Researcher: The target is a tetratricopeptide repeat protein from Lachnospiraceae.

Target sequence: MFYYDQPADMVLYQGLALRELGDEKGACACFNSLLDYGERHLEDRPQVDYFAVSLPDFLVFEEDRTLADQVHCHYLMGLACFGYGRKEEASRAFRRALELDHSHLNCRIYLEMAEETAG

Starting antibody Fv, with its heavy (HC) and light (LC) chains each numbered sequentially: VH: EVQLVESGGGLVQPGRSLRLSCTASGFTISDDWMSWVRQAPGKGLEWVAEIRDELSNYHTEYAESVKGRFTISRDDSKSIVYLQMNSLRTEDTALYYCTRRVNYIDKDDDDYRNYMDVWGKGTTVTVSS VL: DIQMTQSPSSVSASVGDRVTITCRASQSTYGIVNWYQQKPGKAPKLLIYAAKKLQSGVPSRFSGSGSGTDFTLTISSLQPEDFASYFCQQTFSRRLTFGGGTKVEME

A model of the two together, with the target as the first chain:
């Protein structure tokens, strides 16, 4: 893998392309990485904290992490579920993320996609 | 016949080490996720560790209770999974199952499958003074 | 880790009874929950996956339901071969967890 900062929806599209090629295990590996990345996204943020060390990181960082983690977790869970073909669970995850952050554009886009294909 | 056979169990003192082996026959493990699940006498099931396939970069996960003490590994050419258990404690006493976990989408059903479908008979580990 | 709280821990029932076992997750599992049956001296056997899908070869008297955090296994008419222990399991998280188990025994 030459890119370490791929957007989550690029990973979804890679998995969807693999499904269309008949590589169901490869597709699942992509969707699984979305789940795994979501559970570990807190570990990826400390690299940016270099200039925030002067603040009480546990107070500010913990509160920001909790809300951002919930939105990000629900978004990634929605993408994974969408990839697995679990359209109703994907919709629930995206709606949950939108309750926490009404302006999350990608959640709105994928929610519409999940609900259109569920009919 | 698809089969998993565990070995390497026994009686050991606390603080010692033991290595469990799981040998697969009737299939090759190279495309499968492999796990260890333990069951203390008269108790429920506890997932212990898992190692994923090459496509998943052999990613490993451990239960919090064993992390740092146990190491799961695999040798796909021999179809064997190992569990190295260091710093054993009395609470590690259990029957240890080797399991195969499937993780795929059935295209015809559009159906995500994520469960343990093959289990061995287990090997007993007793940690006692 | 996601805790799976299973109840009851045991139930006494007779052949023909309807048995209901519940499992509550400490957080959402997105419906990625399985049910296993284990008879004494045997390894567990899968019954239900993805909360409500019946595994091939499992009798239709077994059914699963639920989403989010609350899941139920129902045996509509208990048979002699159904006296066993039952476990829920979530496989949504990277760290898998089982419920504590429910022993279904003859009254």
């Amino acid at each position: 893998m030459f890119y370490y900062d791929q957007p989550a929806d690029m990973v979804l599209y890679q998995g969807l392309a693999l499904r269309e090629l008949g590589d169901e295990k490869g597709a699942c590996a992509c969707f699984n990485s979305l789940l795994d990345y979501g559970e570990r996204h807190l570990e990826d943020r400390p690299q940016v904290d270099y200039f925030a060390v002067s603040l009480p990181d546990f107070l500010v960082f913990e509160e920001d992490r909790t809300l951002a983690d919930q939105v990000h977790c629900h978004y990634l869970m929605g993408l994974a579920c969408f990839g697995y073909g679990r359209k109703e669970e994907a919709s629930r995850a995206f709606r949950r993320a939108l309750e926490l952050d009404h302006s999350h554009l990608n959640c709105r886009i994928y929610l519409e996609m999940a609900e259109e294909t569920a009919g | 016949e698809v089969q998993l056979v565990e070995s390497g169990g026994g009686l050991v003192q606390p603080g010692r080490s033991l290595r469990l082996s799981c040998t697969a026959s009737g299939f090759t493990i190279s495309d499968d996720w492999m796990s260890w699940v333990r069951q203390a006498p008269g108790k429920g099931l506890e997932w212990v560790a898992e190692i994923r396939d090459e496509l998943s970069n052999y990613h490993t996960e451990y239960a919090e209770s064993v992390k740092g003490r146990f190491t799961i590994s695999r040798d796909d050419s021999k179809s064997i999974v190992y569990l190295q258990m260091n710093s054993l404690r009395t609470e590690d006493t259990a029957l240890y199952y080797c399991t195969r976990r499937v993780n795929y989408i059935d295209k015809d059903d559009d159906d995500y499958r994520n469960y343990m479908d093959v289990w061995g008979k287990g090997t007993t580990v007793t940690v006692s003074s | 880790d996601i805790q799976m709280t299973q109840s009851p821990s045991s139930v006494s029932a007779s052949v023909g009874d309807r048995v209901t076992i519940t499992c509550r997750a400490s957080q959402s599992t997105y419906g990625i929950v399985n049910w296993y049956q284990q008879k004494p001296g045997k390894a567990p056997k899968l019954l239900i996956y993805a909360a409500k899908k019946l595994q091939s070869g499992v009798p239709s008297r077994f059914s699963g339901s639920g989403s989010g955090t609350d899941f139920t296994l129902t045996i509509s008419s208990l048979q002699p071969e159904d006296f066993a222990s039952y476990f829920c399991q979530q496989t949504f998280s990277r760290r898998l967890t089982f419920g504590g188990g429910t022993k279904v025994e003859m009254e």

Modeller: Every structure and every effect on binding here is a computed judgement from a model of the interface, rather than a measurement.

Researcher: The first round is HC Y104T in CDR-H3, where the tyrosine only grazes target Cys28. What happens?

Modeller: Predicted affinity rises, and this becomes the working design. Threonine also just grazes Cys28, but HC Asp53 gains a salt bridge to target Lys25, and HC Ile105 meets target Glu24. The smaller side chain may let the surrounding loops settle better.

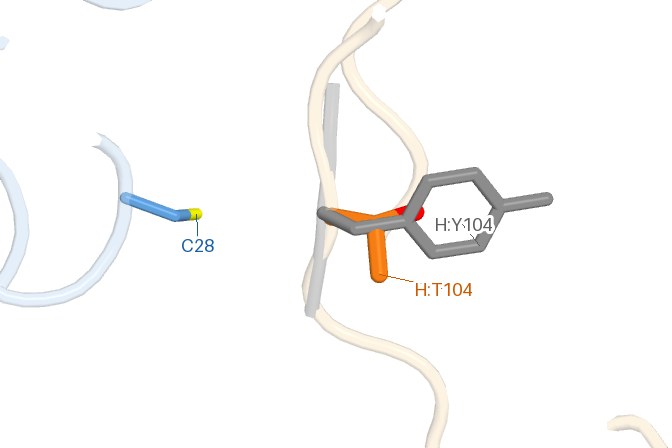
HC Y104T beside target Cys28, with the old side chain gray, the new one orange and the target's residues blue. In every panel, a dashed line is a polar contact in that particular model; some don't hold up in repeat predictions, and the text doesn't count them.

Researcher: In the same loop, HC Asp109 hardly reaches target Arg19. What about D109Y?

Modeller: Predicted affinity holds level, so aspartate stays. Tyrosine is equally marginal at Arg19, which suggests this position contributes little. Elsewhere, LC Lys52 gains a salt bridge to target Glu88, while LC Tyr30 loses its backbone hydrogen bond to target Arg86.

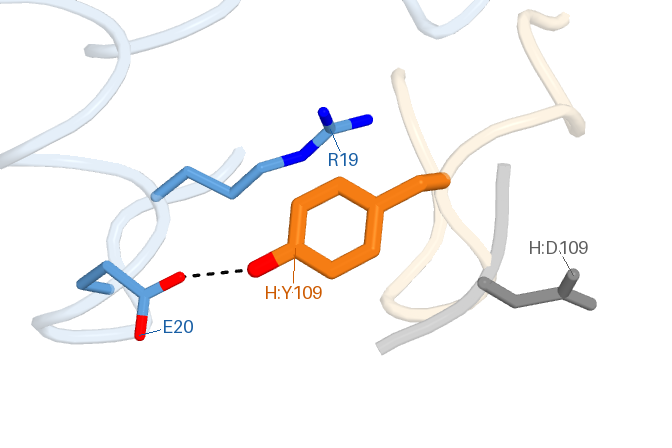
HC D109Y near target Arg19 and Glu20.

Researcher: LC Ile32, in CDR-L1, brushes Arg86 in a target loop. How does I32P fare?

Modeller: It raises predicted affinity and joins the working design. Proline rests against Arg86. LC Tyr30 picks up target Arg92 while giving up target Cys81 and its bond to Arg86, and HC Ile105 leaves target Glu24. Proline restricts the backbone, so it may hold CDR-L1 in a shape that suits this surface.

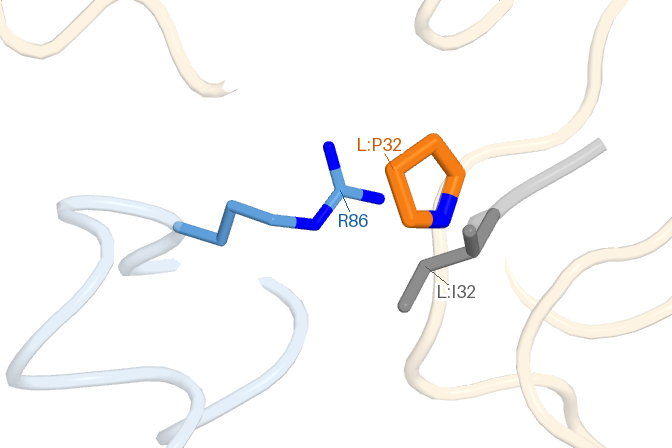
LC I32P beside target Arg86.

Researcher: LC Tyr30 now lies against target Met77, Glu89, Arg92 and Ala93, all in helices. What does Y30K do?

Modeller: Predicted affinity falls sharply, and tyrosine stays. The variant cannot be placed reliably, so its contacts are unknown. Lysine might seem a partner for Glu89, but a flexible, charged chain probably cannot replace a broad ring across this partly nonpolar patch.

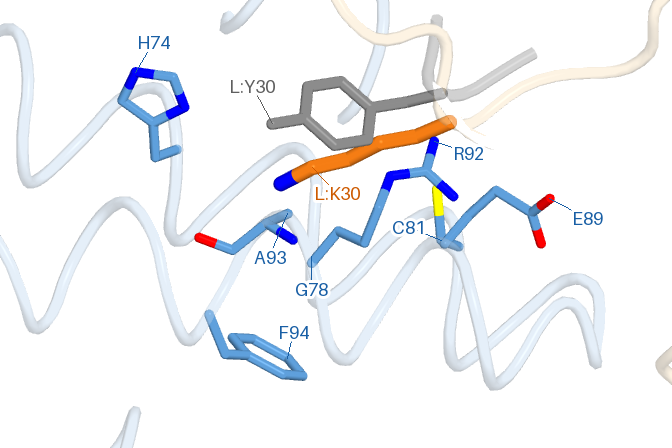
LC Y30K laid onto the working design's pose, near target His74, Cys81, Glu89, Arg92 and Ala93.

Researcher: In CDR-L3, LC Arg94 forms a salt bridge with target Glu39 and touches target Asp36 and Arg40. And R94F?

Modeller: There is little change in predicted affinity, so arginine remains. Phenylalanine lies against the same residues and makes a backbone hydrogen bond to Glu39. HC Glu61 gains a salt bridge to Arg40, which may help offset the lost one.

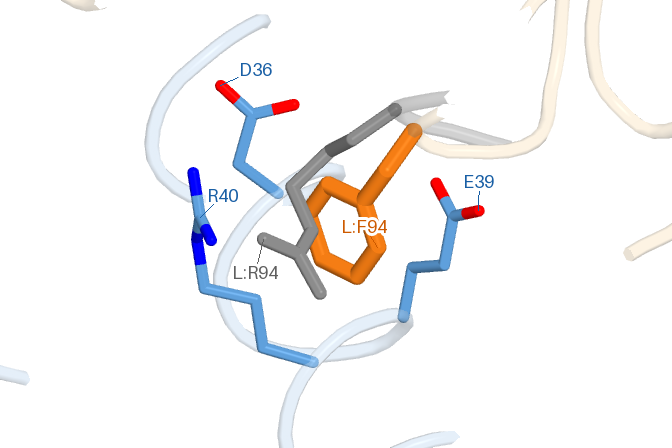
LC R94F with target Asp36, Glu39 and Arg40.

Researcher: HC Asn103, in CDR-H3, makes a backbone hydrogen bond to target Lys25 in the working design. What follows from N103M?

Modeller: A large fall in predicted affinity, so the replacement is dropped. Methionine loses that bond and only skims target Cys28 and Asn32. HC Lys107 also leaves target Glu24, and HC Tyr112 leaves Cys28. The compact, polar asparagine may be helping to position the whole loop.

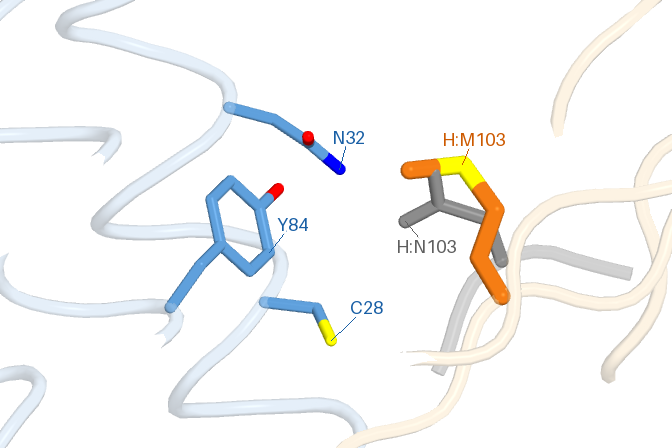
HC N103M near target Cys28, Asn32 and Tyr84.

Researcher: LC Pro32 rests against target Arg86. What about P32W?

Modeller: Predicted affinity falls steeply, and proline is kept. Tryptophan contacts target Tyr84 instead, while HC Tyr112 loses Arg86 and LC Tyr30 loses target Arg92. Although Tyr30 gains target His74 and Cys81, the bulky ring seems to disturb an arrangement that compact proline supports.

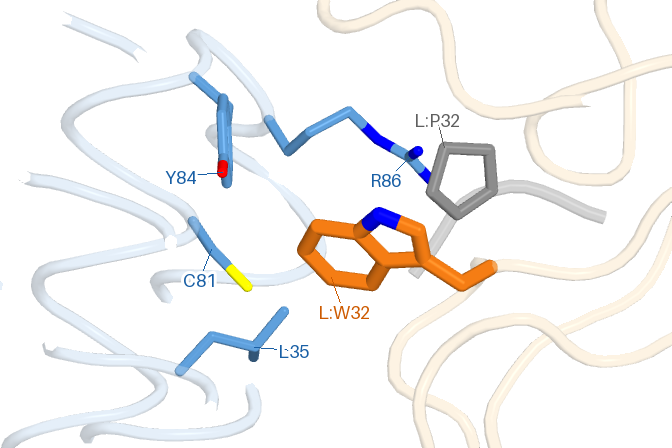
LC P32W among target Leu35, Cys81, Tyr84 and Arg86.

Researcher: Back at HC Asn103, with its backbone bond to target Lys25, how does N103I do?

Modeller: It lowers predicted affinity greatly, so asparagine stays. Isoleucine sits against target Cys28, but both this position and HC Asp31 lose their bonds to Lys25. HC Lys107 and Tyr112 shed the same contacts as with methionine. Whether flexible or branched, these hydrophobic replacements appear to unseat the loop.

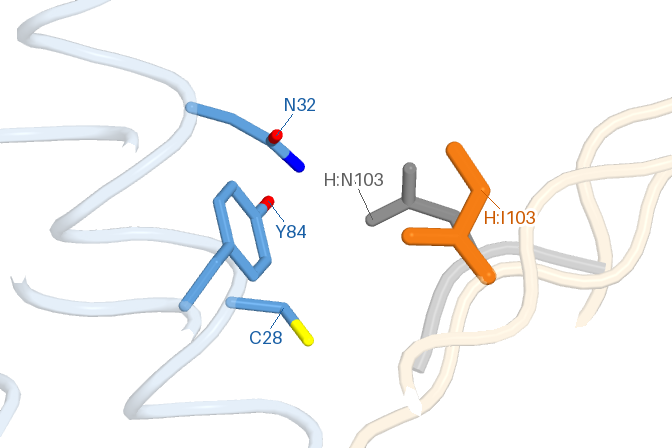
HC N103I near target Cys28, Asn32 and Tyr84.

Researcher: Further along CDR-H3, HC Ile105 nestles against target Cys28, Phe31 and Tyr84. What does I105M give?

Modeller: Much the same predicted affinity, and isoleucine is retained. Methionine keeps those contacts and reaches target Arg19. This largely nonpolar patch apparently accepts either hydrophobic shape.

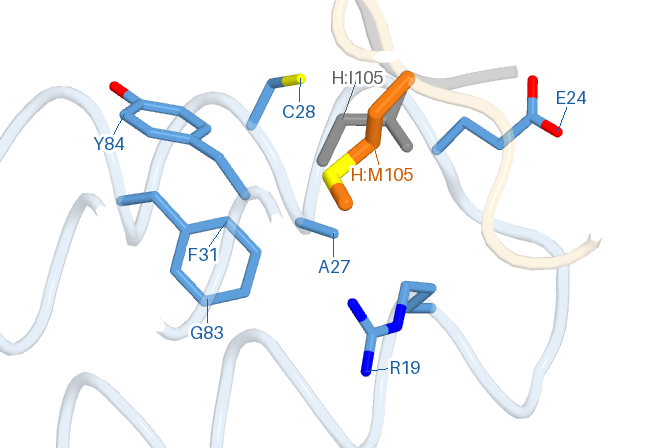
HC I105M with target Arg19, Cys28, Phe31 and Tyr84.

Researcher: LC Arg94 still pairs with target Glu39 and touches target Asp36 and Arg40. What about R94Y?

Modeller: Predicted affinity is essentially unchanged, and arginine stays. Tyrosine keeps only the Arg40 contact, and HC Glu61 again forms a salt bridge with Arg40. As with phenylalanine, one charge pair may be standing in for another.

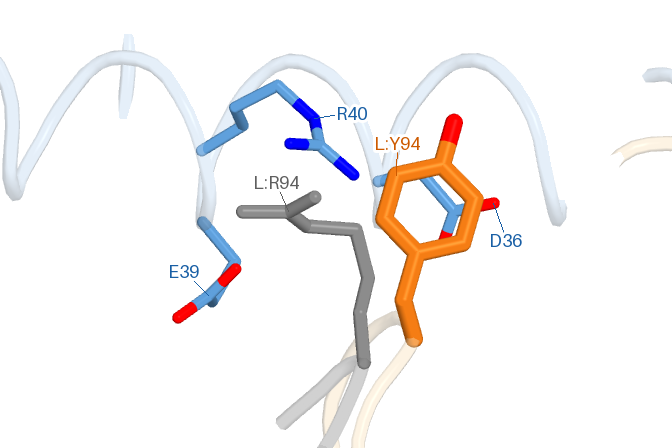
LC R94Y with target Asp36, Glu39 and Arg40.

Researcher: HC Lys107, in CDR-H3, leans on target Glu24. How does the K107R round go?

Modeller: It leaves predicted affinity about where it is, so lysine remains. Arginine keeps Glu24 and adds a salt bridge to target Glu20. Charge pairs exposed to water often bring little net benefit, which may apply here.

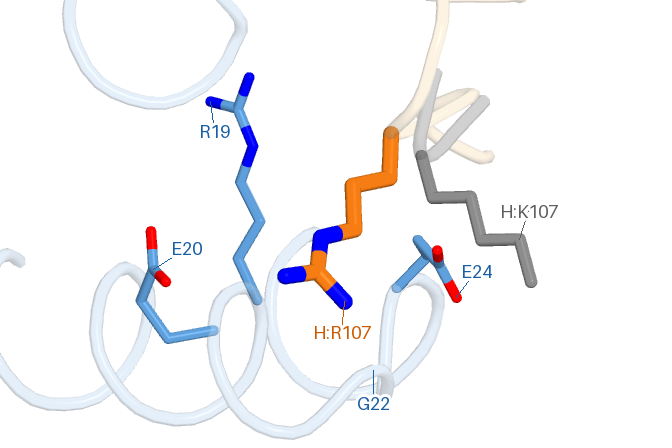
HC K107R near target Arg19, Glu20, Gly22 and Glu24.

Researcher: LC Tyr30 covers target Met77, Glu89, Arg92 and Ala93. What happens with Y30W?

Modeller: Predicted affinity falls a long way, and tyrosine is kept. Tryptophan holds Glu89, Arg92 and Ala93 and adds target Cys81 and Arg96, but loses Met77. Together with lysine, this suggests that the site favors tyrosine's particular shape, or perhaps its hydroxyl, beyond simply an aromatic ring.

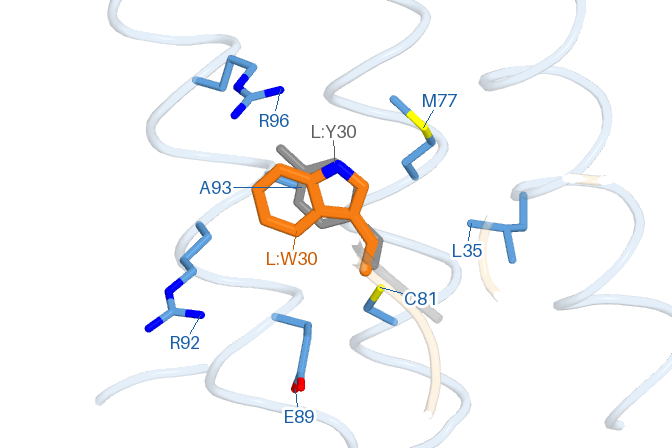
LC Y30W among target Met77, Cys81, Glu89, Arg92, Ala93 and Arg96.

Researcher: LC Ser93, in CDR-L3, hydrogen bonds to target Glu39. And S93K?

Modeller: Predicted affinity hardly moves, so serine stays. Lysine forms salt bridges with target Glu39 and Glu43, while HC Asp106 comes close to the like-charged target Glu24. That repulsion, or the cost of ordering a flexible lysine, may cancel the benefit.

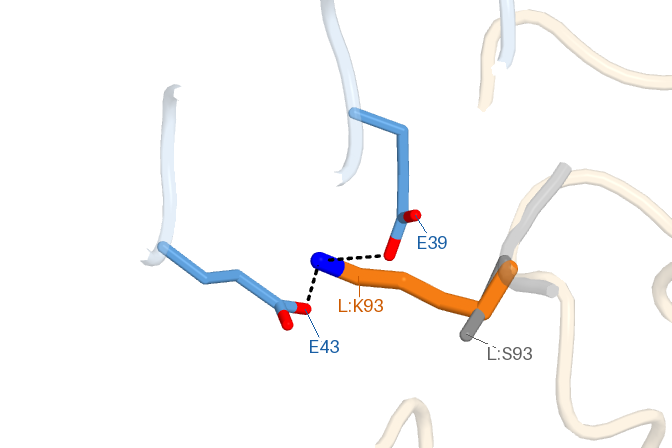
LC S93K beside target Glu39 and Glu43.

Researcher: HC Tyr112, in CDR-H3, spans target Cys28, Tyr84 and Arg86. What does Y112M do?

Modeller: Here predicted affinity falls, and the working design keeps tyrosine. Methionine retains Tyr84 and Arg86 but misses Cys28. The wider, rigid ring probably bridges these neighboring parts of the target better.

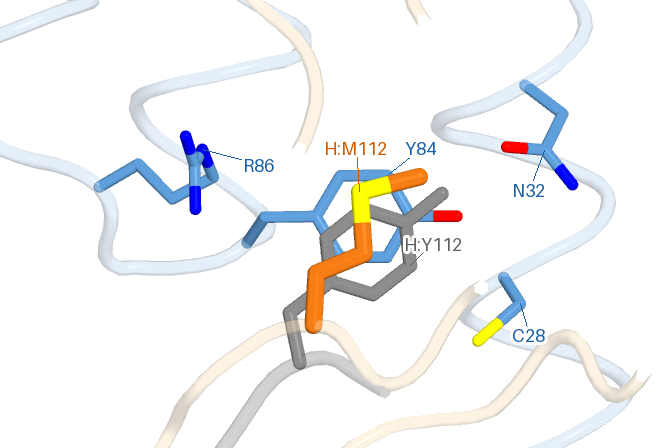
HC Y112M with target Cys28, Asn32, Tyr84 and Arg86.

Researcher: HC Ile105 sits on target Cys28, Phe31 and Tyr84. How about I105V?

Modeller: Predicted affinity stays about even, and isoleucine remains. Valine keeps the patch and adds target Arg19, while HC Lys107 trades target Glu24 for a hydrogen bond to the backbone of target Glu20. Given the methionine result, nonpolar character seems to matter more than exact size.

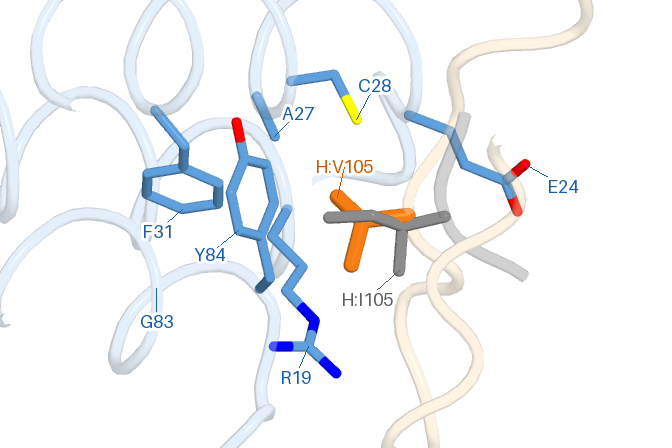
HC I105V with target Arg19, Cys28, Phe31 and Tyr84.

Researcher: Which design is best overall?

Modeller: The one carrying HC Y104T and LC I32P. Its predicted affinity is far above that of the start, though confidence in its modelled interface is only moderate.

Final sequence: VH: EVQLVESGGGLVQPGRSLRLSCTASGFTISDDWMSWVRQAPGKGLEWVAEIRDELSNYHTEYAESVKGRFTISRDDSKSIVYLQMNSLRTEDTALYYCTRRVNTIDKDDDDYRNYMDVWGKGTTVTVSS VL: DIQMTQSPSSVSASVGDRVTITCRASQSTYGPVNWYQQKPGKAPKLLIYAAKKLQSGVPSRFSGSGSGTDFTLTISSLQPEDFASYFCQQTFSRRLTFGGGTKVEME

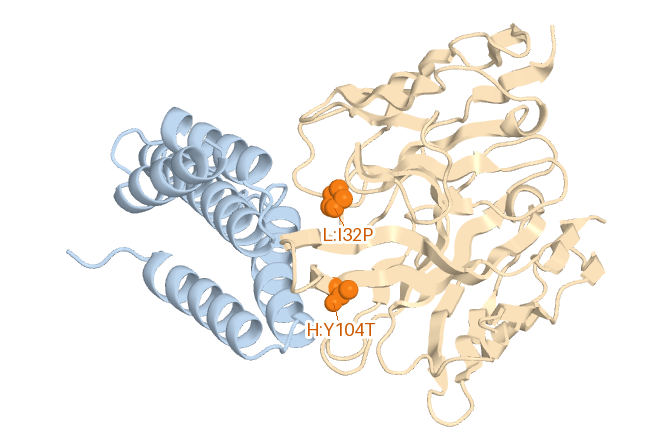
The whole final complex, with the target pale blue, the binder pale orange and the HC Y104T and LC I32P side chains as orange spheres.

Researcher: What does this target want from a binder?

Modeller: The predictions favor tyrosine at LC 30, against the target helices bearing Met77 and Ala93, and at HC 112, spanning target Cys28, Tyr84 and Arg86. They also favor compact residues that may shape the loops: proline at LC 32, asparagine at HC 103 and threonine at HC 104. At HC 105, isoleucine, valine and methionine all suit the nonpolar patch around target Phe31. Modelled salt bridges from HC Arg52 to target Asp36 and from HC Asp110 to target Arg19 persist, though no round tests them.

The predictions argue against methionine or isoleucine at HC 103, tryptophan at LC 32, lysine or tryptophan at LC 30, and methionine at HC 112. LC 93, LC 94, HC 107 and HC 109 tolerate the replacements tried, but new salt bridges bring no clear predicted gain. Fit and loop shape appear to count for more here than added charge pairs.